# Fitting a nanobody to the antitoxin HicB

How does a binder hold a surface of strands and loops where charged, polar and nonpolar groups lie side by side? Covering hydrocarbon is generally favorable, but polar groups that lose their water need new partners. This site on the antitoxin HicB from Peptoniphilaceae poses that problem for a 120-residue nanobody.

Target sequence: MKYLKHNGYIGDINFSEEDNLYYGKIQGIYAIVAYDGKNLEELKEDFKEAIKSYEEDFETEKAIKSFDDALVV

Starting nanobody: ELQLVESGGGLVQAGGSLTVSCAASGDTFSNYLMGWSRQAPGKERELVAEISIYRGTNYADTVKGRFTISRDNAKNTLYLQMNSLKPEDTAMYYCAATSKDSESDDYDHWGQGTQVTVSG

Co-folded model of the target and the binder:
């Protein structure tokens, strides 16, 4: 069974014969972050993009929480 | 530079259990995706288990349900709990790491290994 890893993340690899499509999800995080591709190369690129998008959302959310915490003074 | 030192290997009877450990130093352990690989004499090195910086895990089919990878970021230590050991689990076990900031996604830090021998 093959696995993807990038920038400290792990993702699984599955194949749908019905859709002729590779797909997977990032492991170990609270959110459900999925990726897909018509071949393994496109799958890995979508996995990398999904990580980038997840981290962008996470940094925005973290910045908002830090701002709220500062207002508790 | 991240340094990795394995320990805890030894001789164990088939059906027994053993925990091997990997002590990390020289860099921030929590920034590393970690794994265990093993190599038996005359065979190619094979990946056994991986754990991400967020503790997502991945296991080789040959060890699923018997082995558990874990990490303690406070102690800079990676663990592999091995249960229901079989003679075919006999190998040198290597700790491996790759930084979340690495340009390559491949493991590029390796320990020197700890020997696990399963008899019976």
């Amino acid at each position: 069974m093959k696995y993807l890893k990038h920038n400290g993340y792990i993702g699984d690899i599955n194949f749908s014969e019905e859709d002729n499509l590779y797909y997977g999800k990032i492991q170990g995080i609270y959110a459900i972050v999925a990726y897909d591709g018509k071949n393994l190369e496109e799958l890995k690129e979508d996995f990398k993009e999904a990580i980038k998008s997840y981290e962008e959302d996470f940094e925005t959310e973290k910045a908002i929480k830090s701002f709220d915490d500062a207002l508790v003074v | 530079e991240l340094q990795l030192v394995e320990s805890g290997g030894g001789l164990v009877q088939a059906g027994g259990s053993l925990t091997v450990s990997c002590a990390a130093s020289g860099d921030t352990f929590s920034n590393y995706l970690m794994g265990w690989s093993r190599q038996a004499p005359g065979k190619e090195r094979e990946l056994v288990a991986e754990i991400s910086i967020y503790r997502g895990t991945n296991y080789a089919d040959t060890v699923k349900g018997r082995f558990t990878i874990s990490r303690d970021n406070a102690k800079n230590t990676l663990y592999l709990q091995m249960n229901s050991l079989k003679p075919e689990d006999t190998a040198m076990y290597y700790c491996a790491a790759t930084s979340k900031d690495s340009e390559s996604d491949d493991y590029d830090h390796w320990g020197q290994g700890t020997q696990v021998t399963v008899s019976g």

All structures and binding effects here are inferred by computation rather than observed. Each variant is made from, and compared with, the working design, meaning the best so far. Numbering is sequential along each chain and follows no antibody scheme.

## 1. p.Leu33Ser

Binder Leu33, in CDR1, rests against target Lys5, Gly8 and Ile10. Is the p.Leu33Ser variant going to bind worse?

Yes, it is predicted to bind worse, so leucine stays. No reliable pose emerges, but small, polar serine probably cannot replace leucine's nonpolar packing.

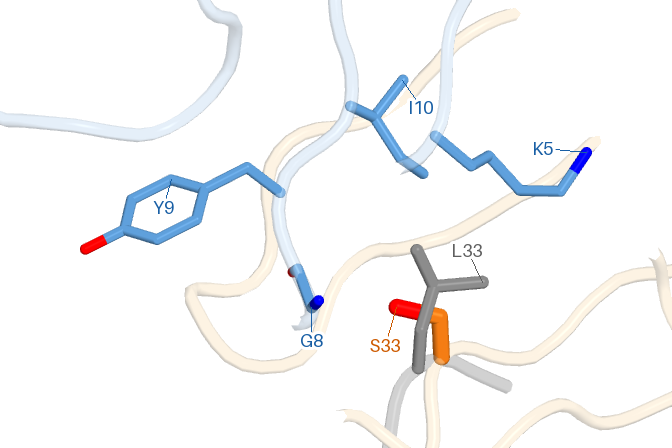
The p.Leu33Ser site, with the old side chain gray, the new one orange, and target Lys5, Gly8, Tyr9 and Ile10 blue. Here and below, any dashes link polar atoms that lie close in one sampled model; the discussion ignores those that don't recur across predictions.

## 2. p.Tyr59Phe

Binder Tyr59, in CDR2, has no persistent target contact. Does the p.Tyr59Phe variant bind more tightly than the working design?

No, about as tightly in the prediction, and tyrosine remains. Phenylalanine makes no lasting contact either, suggesting that the hydroxyl matters little to the interface.

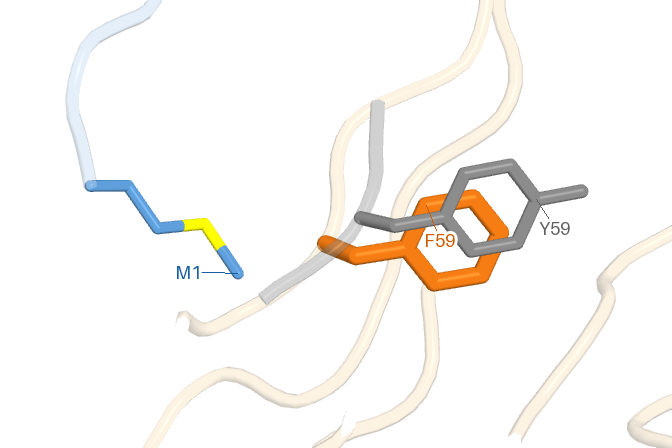
The p.Tyr59Phe site with target Met1.

## 3. p.Tyr54Val

In CDR2, binder Tyr54 hydrogen-bonds to target Tyr9 and lies against both it and Ile29. Would p.Tyr54Val hurt the binder's grip?

No, the predicted grip improves greatly, and this becomes the working design. Valine gives up the hydrogen bond but contacts target Tyr9, Gly28 and Ile29, while binder Ile53 also reaches Tyr9. A compact nonpolar group may let the loop settle more snugly.

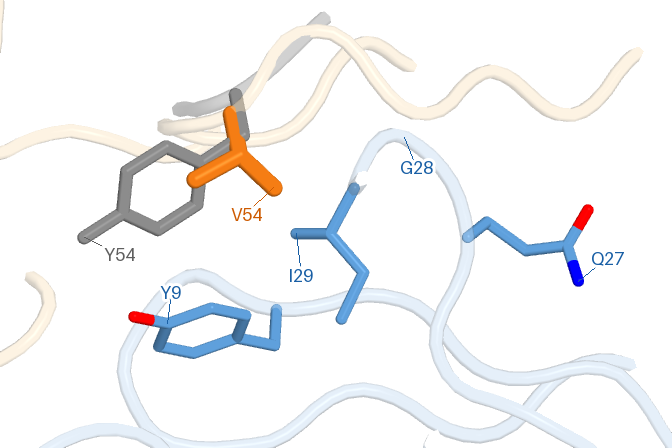
The p.Tyr54Val site with target Tyr9, Gln27, Gly28 and Ile29.

## 4. p.Lys100Tyr

Binder Lys100, in CDR3, leans on target Asn7. Does the p.Lys100Tyr variant lose or gain affinity?

It loses a great deal of predicted affinity and is set aside. Its pose is uncertain, but a rigid, neutral ring may be a poor replacement for a flexible, positive chain.

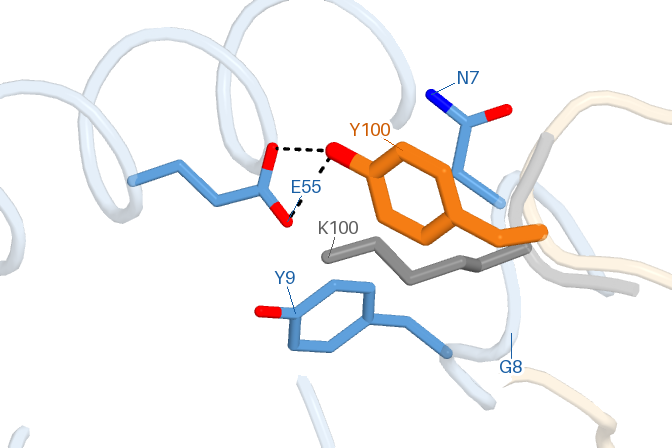
The p.Lys100Tyr site with target Asn7, Gly8, Tyr9 and Glu55.

## 5. p.Ile53Val

Binder Ile53, in CDR2, touches target Gly8 and Tyr9 and shares a backbone-to-backbone hydrogen bond with Gly8. Is p.Ile53Val tolerated without loss of affinity?

No, computed affinity falls, so isoleucine stays. Valine keeps both interactions with Gly8 but misses Tyr9, plausibly because it is one carbon smaller.

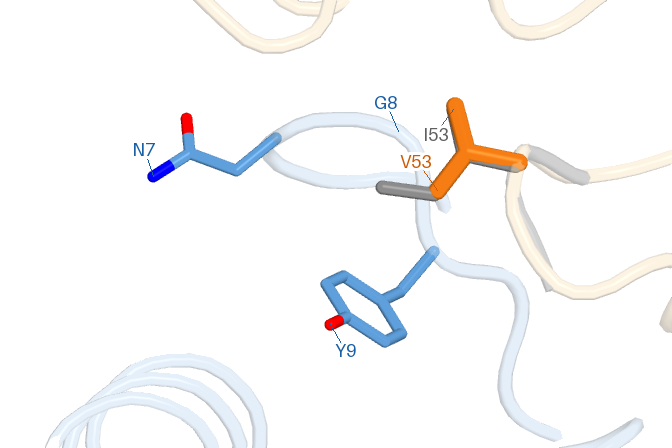
The p.Ile53Val site with target Asn7, Gly8 and Tyr9.

## 6. p.Lys100Leu

Binder Lys100 still sits against Asn7, in a target loop. Is p.Lys100Leu beneficial, detrimental or neutral?

It is predicted to be strongly detrimental, and lysine is retained. No dependable pose results. Since leucine and tyrosine both fare badly, the position may need positive charge or a long, flexible hydrogen-bond donor.

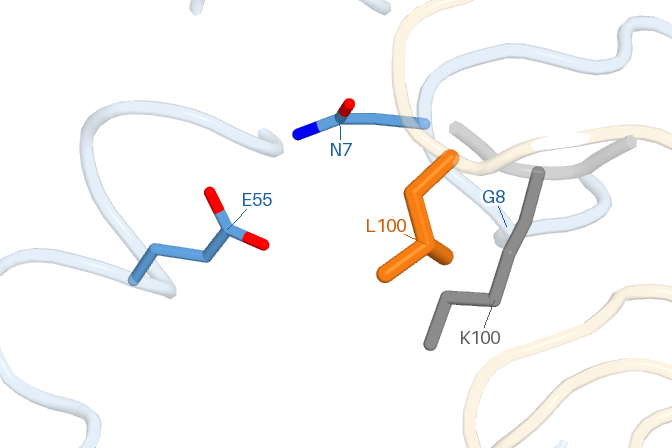
The p.Lys100Leu site with target Asn7, Gly8 and Glu55.

## 7. p.Ser52Glu

Binder Ser52, in CDR2, nestles against the target strand at Tyr9 and Ile10. Is the p.Ser52Glu variant going to bind worse?

Yes, far worse by prediction, so serine stays. The variant cannot be placed reliably. Glutamate is probably too large for this spot, and burying its charge would add to the cost.

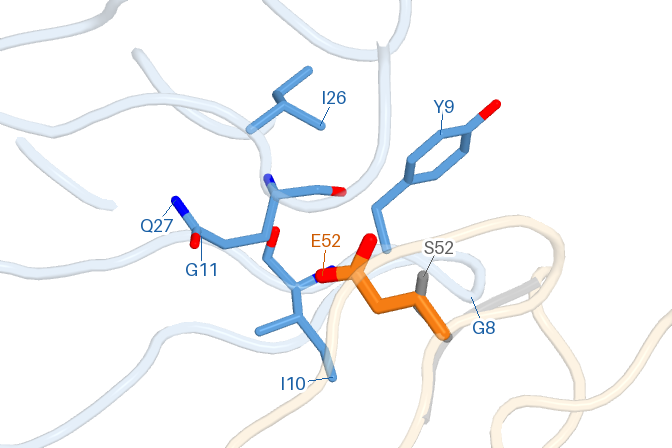
The p.Ser52Glu variant laid onto the earlier design's pose, with target residues including Gly8, Tyr9, Ile10 and Gln27.

## 8. p.Gly56Leu

Binder Gly56, in CDR2, only grazes target Ile10, Gln27 and Gly28. Does the p.Gly56Leu variant bind more tightly than the working design?

No, it is expected to bind much less tightly and is dropped. With no trustworthy pose, the cause is unclear: leucine may crowd the target, or the loop may need a backbone shape that favors glycine.

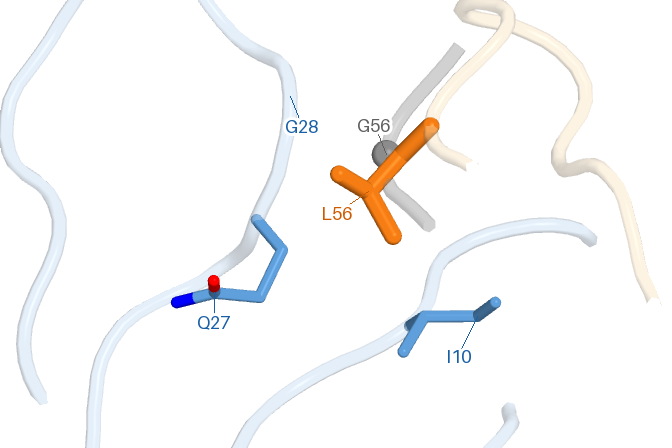
The p.Gly56Leu site with target Ile10, Gln27 and Gly28.

## 9. p.Ser102Asp

Binder Ser102, in CDR3, brushes target Asn7. Would p.Ser102Asp hurt the binder's grip?

Yes, modelled binding weakens, and serine remains. Aspartate touches Asn7 just as lightly, and binder Asp105 gains a hydrogen bond to that residue's backbone. These contacts do not explain the loss.

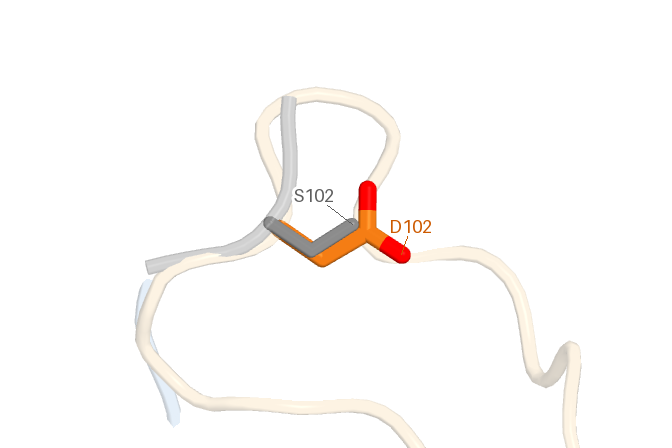
The p.Ser102Asp site, with no target residue near enough to be drawn.

## 10. p.Leu33Ile

Binder Leu33 covers target Lys5, Gly8 and Ile10. Does the p.Leu33Ile variant lose or gain affinity?

It gains predicted affinity and becomes the working design. Isoleucine keeps the same partners, but hydrogen bonds appear elsewhere: binder Asn58 to the target Met1 backbone, binder Lys100 to target Asn7 through both backbones, and the binder Asp105 backbone to target Lys5. Binder Ile53, Val54 and Asp105 lose packing against target Tyr9, Ile29 and Lys5, respectively. Branching nearer the backbone may reseat the binder.

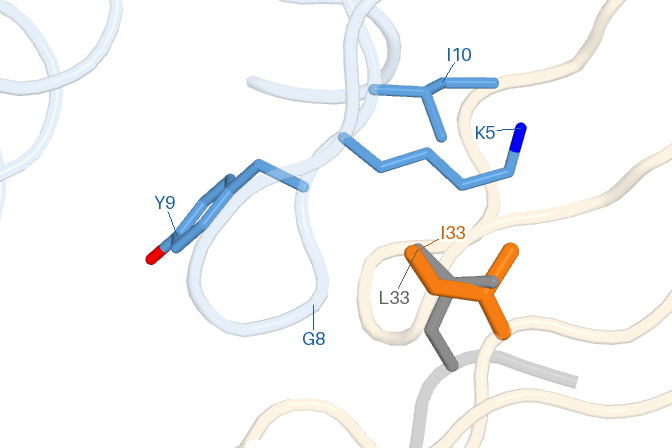
The p.Leu33Ile site with target Lys5, Gly8, Tyr9 and Ile10.

## 11. p.Ile53Gln

Binder Ile53 now engages only target Gly8, through packing and their backbone hydrogen bond. Is p.Ile53Gln tolerated without loss of affinity?

No, computed affinity drops sharply, so isoleucine is kept. No convincing pose is found. Together with the valine result, this suggests that both isoleucine's size and its nonpolar character matter.

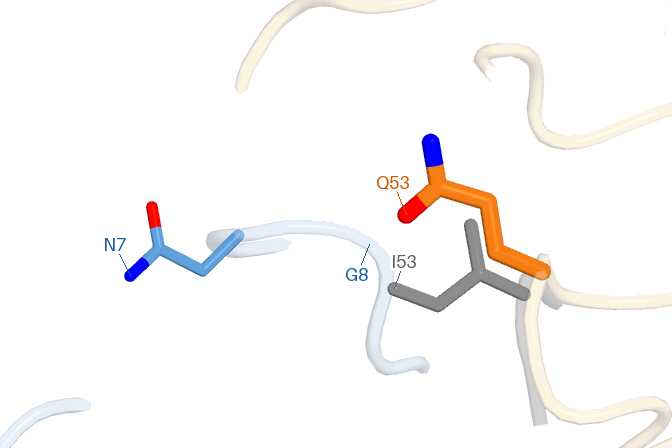
The p.Ile53Gln site with target Asn7 and Gly8.

## 12. p.Val54Gly

Binder Val54 fits against target Tyr9 and Gly28. Which describes p.Val54Gly: beneficial, detrimental or neutral?

The predicted effect is severely detrimental, and valine stays. The binding geometry is unresolved, but glycine likely removes useful packing and loosens the loop. Valine appears to offer enough bulk without tyrosine's excess.

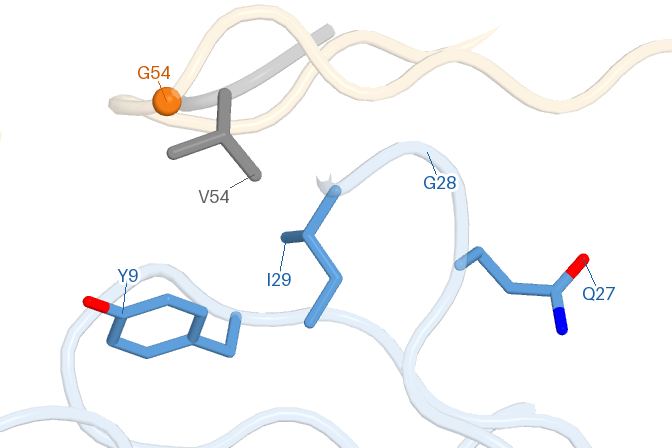
The p.Val54Gly site with target Tyr9, Gln27, Gly28 and Ile29.

## 13. p.Ser52Asn

Binder Ser52 remains tucked against target Tyr9 and Ile10. Is the p.Ser52Asn variant going to bind worse?

Yes, predicted binding is far worse, and serine is retained. As with glutamate, there is no reliable pose. Because asparagine is neutral, limited room is a likelier shared cause than charge.

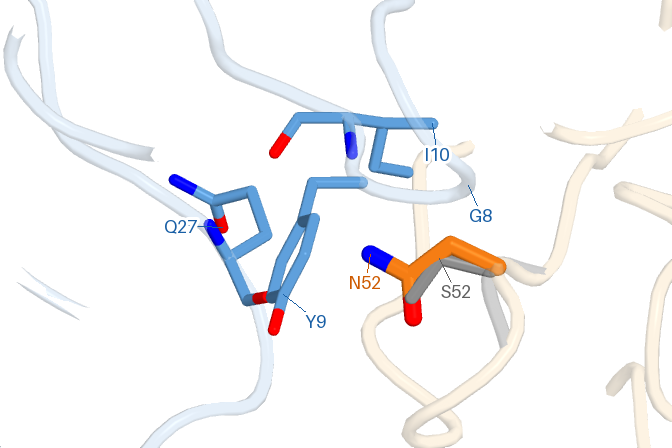
The p.Ser52Asn variant laid onto the earlier design's pose, with target Gly8, Tyr9, Ile10 and Gln27.

## 14. p.Thr57Ala

Binder Thr57, in CDR2, skims target Tyr3, Ile10 and Gln27. Does the p.Thr57Ala variant bind more tightly than the working design?

No, much less tightly as modelled, so threonine stays. Alanine keeps only a faint contact with Gln27. Binder Glu50 now meets target Ile10, but binder Asn58 loses its hydrogen bond to the target Met1 backbone. Threonine may help position its neighbor.

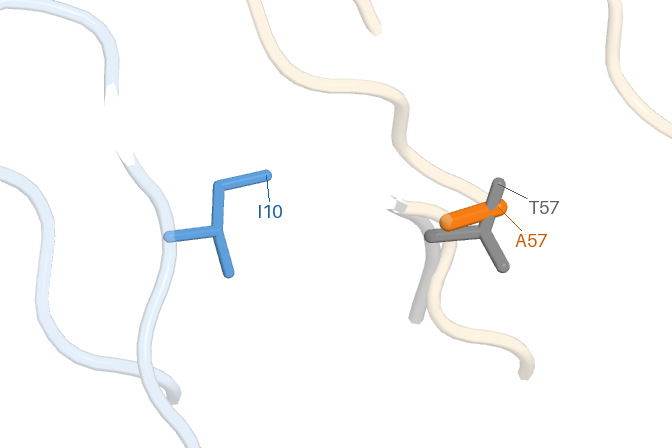
The p.Thr57Ala site with target Ile10.

## 15. p.Asp106Ser

Binder Asp106, in CDR3, makes marginal contact with target Lys2. Would p.Asp106Ser hurt the binder's grip?

Yes, it is predicted to weaken binding greatly, and aspartate remains. Serine has no consistent target contact, and binder Asn58 and Asp105 lose hydrogen bonds to the target backbone at Met1 and Lys5, respectively. Aspartate may organize CDR3 or attract the target's nearby lysines.

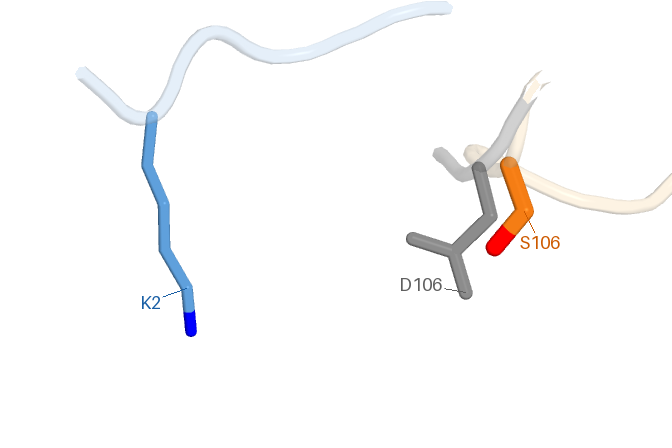
The p.Asp106Ser site with target Lys2.

## 16. p.Thr98Leu

Binder Thr98, in CDR3, scarcely reaches target Lys5. Does the p.Thr98Leu variant lose or gain affinity?

It gains computed affinity and becomes the working design. Leucine lies against Lys5, and binder Val54 and Asp105 regain packing with target Ile29 and Lys5, respectively. Binder Lys100 loses its backbone hydrogen bond with target Asn7, and Asp105 its hydrogen bonds with Lys5. Covering lysine's hydrocarbon stem may outweigh those losses.

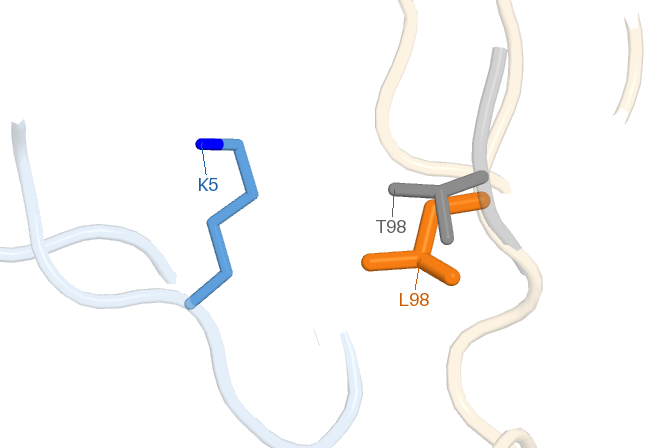
The p.Thr98Leu site with target Lys5.

## 17. p.Lys100Arg

Binder Lys100 continues to rest on target Asn7. Is p.Lys100Arg tolerated without loss of affinity?

Yes, predicted affinity is about unchanged, so the working design keeps lysine. Arginine contacts Asn7, hydrogen-bonds to its backbone and forms a salt bridge with target Glu55, while binder Asp105 loses packing against target Lys5. The added bonds bring no clear gain, but the tolerance fits a preference for a long, positive side chain.

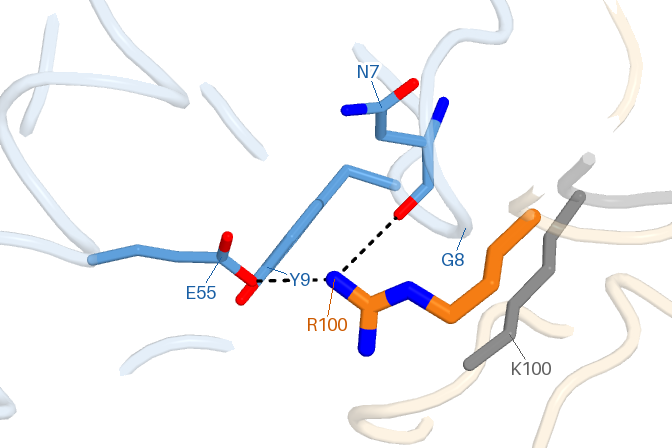
The p.Lys100Arg site with target Asn7, Gly8, Tyr9 and Glu55.

## What HicB wants from a binder

The best design in this ranked series combines p.Leu33Ile, p.Tyr54Val and p.Thr98Leu. It is predicted to bind far better than the start, with a confidently modelled interface.

Final nanobody: ELQLVESGGGLVQAGGSLTVSCAASGDTFSNYIMGWSRQAPGKERELVAEISIVRGTNYADTVKGRFTISRDNAKNTLYLQMNSLKPEDTAMYYCAALSKDSESDDYDHWGQGTQVTVSG

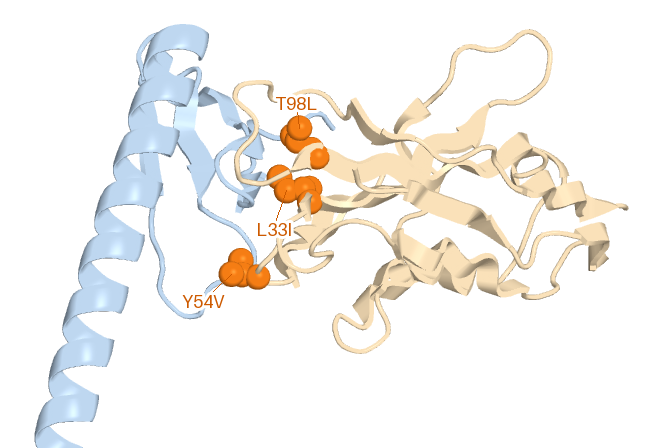
The final complex, with the target pale blue, the binder pale orange and the side chains that differ from the start as orange spheres.

The predictions favor branched nonpolar side chains of closely matched size. Binder Ile33 covers target Lys5, Gly8 and Ile10; binder Ile53 meets target Gly8 and pairs with its backbone; and binder Val54 fits target Tyr9, Gly28 and Ile29.

Target Lys5 is a hub, forming a salt bridge with binder Glu50 while binder Leu98, Asp105 and Tyr107 pack around it. Binder Asp105 also pairs with target Lys44, and binder Asn58 engages target Met1 and Tyr3. Of these binder positions, only 98 is tested directly.

Elsewhere in the binder, the predictions favor lysine or arginine at 100, small residues as in Ser52 and Gly56, and keeping Thr57 and Asp106 despite their light contacts. They disfavor shrinking the nonpolar side chains at 33, 53 and 54, placing polar ones there, or adding aspartate at 102. An extra hydrogen bond alone is no assurance of better predicted binding.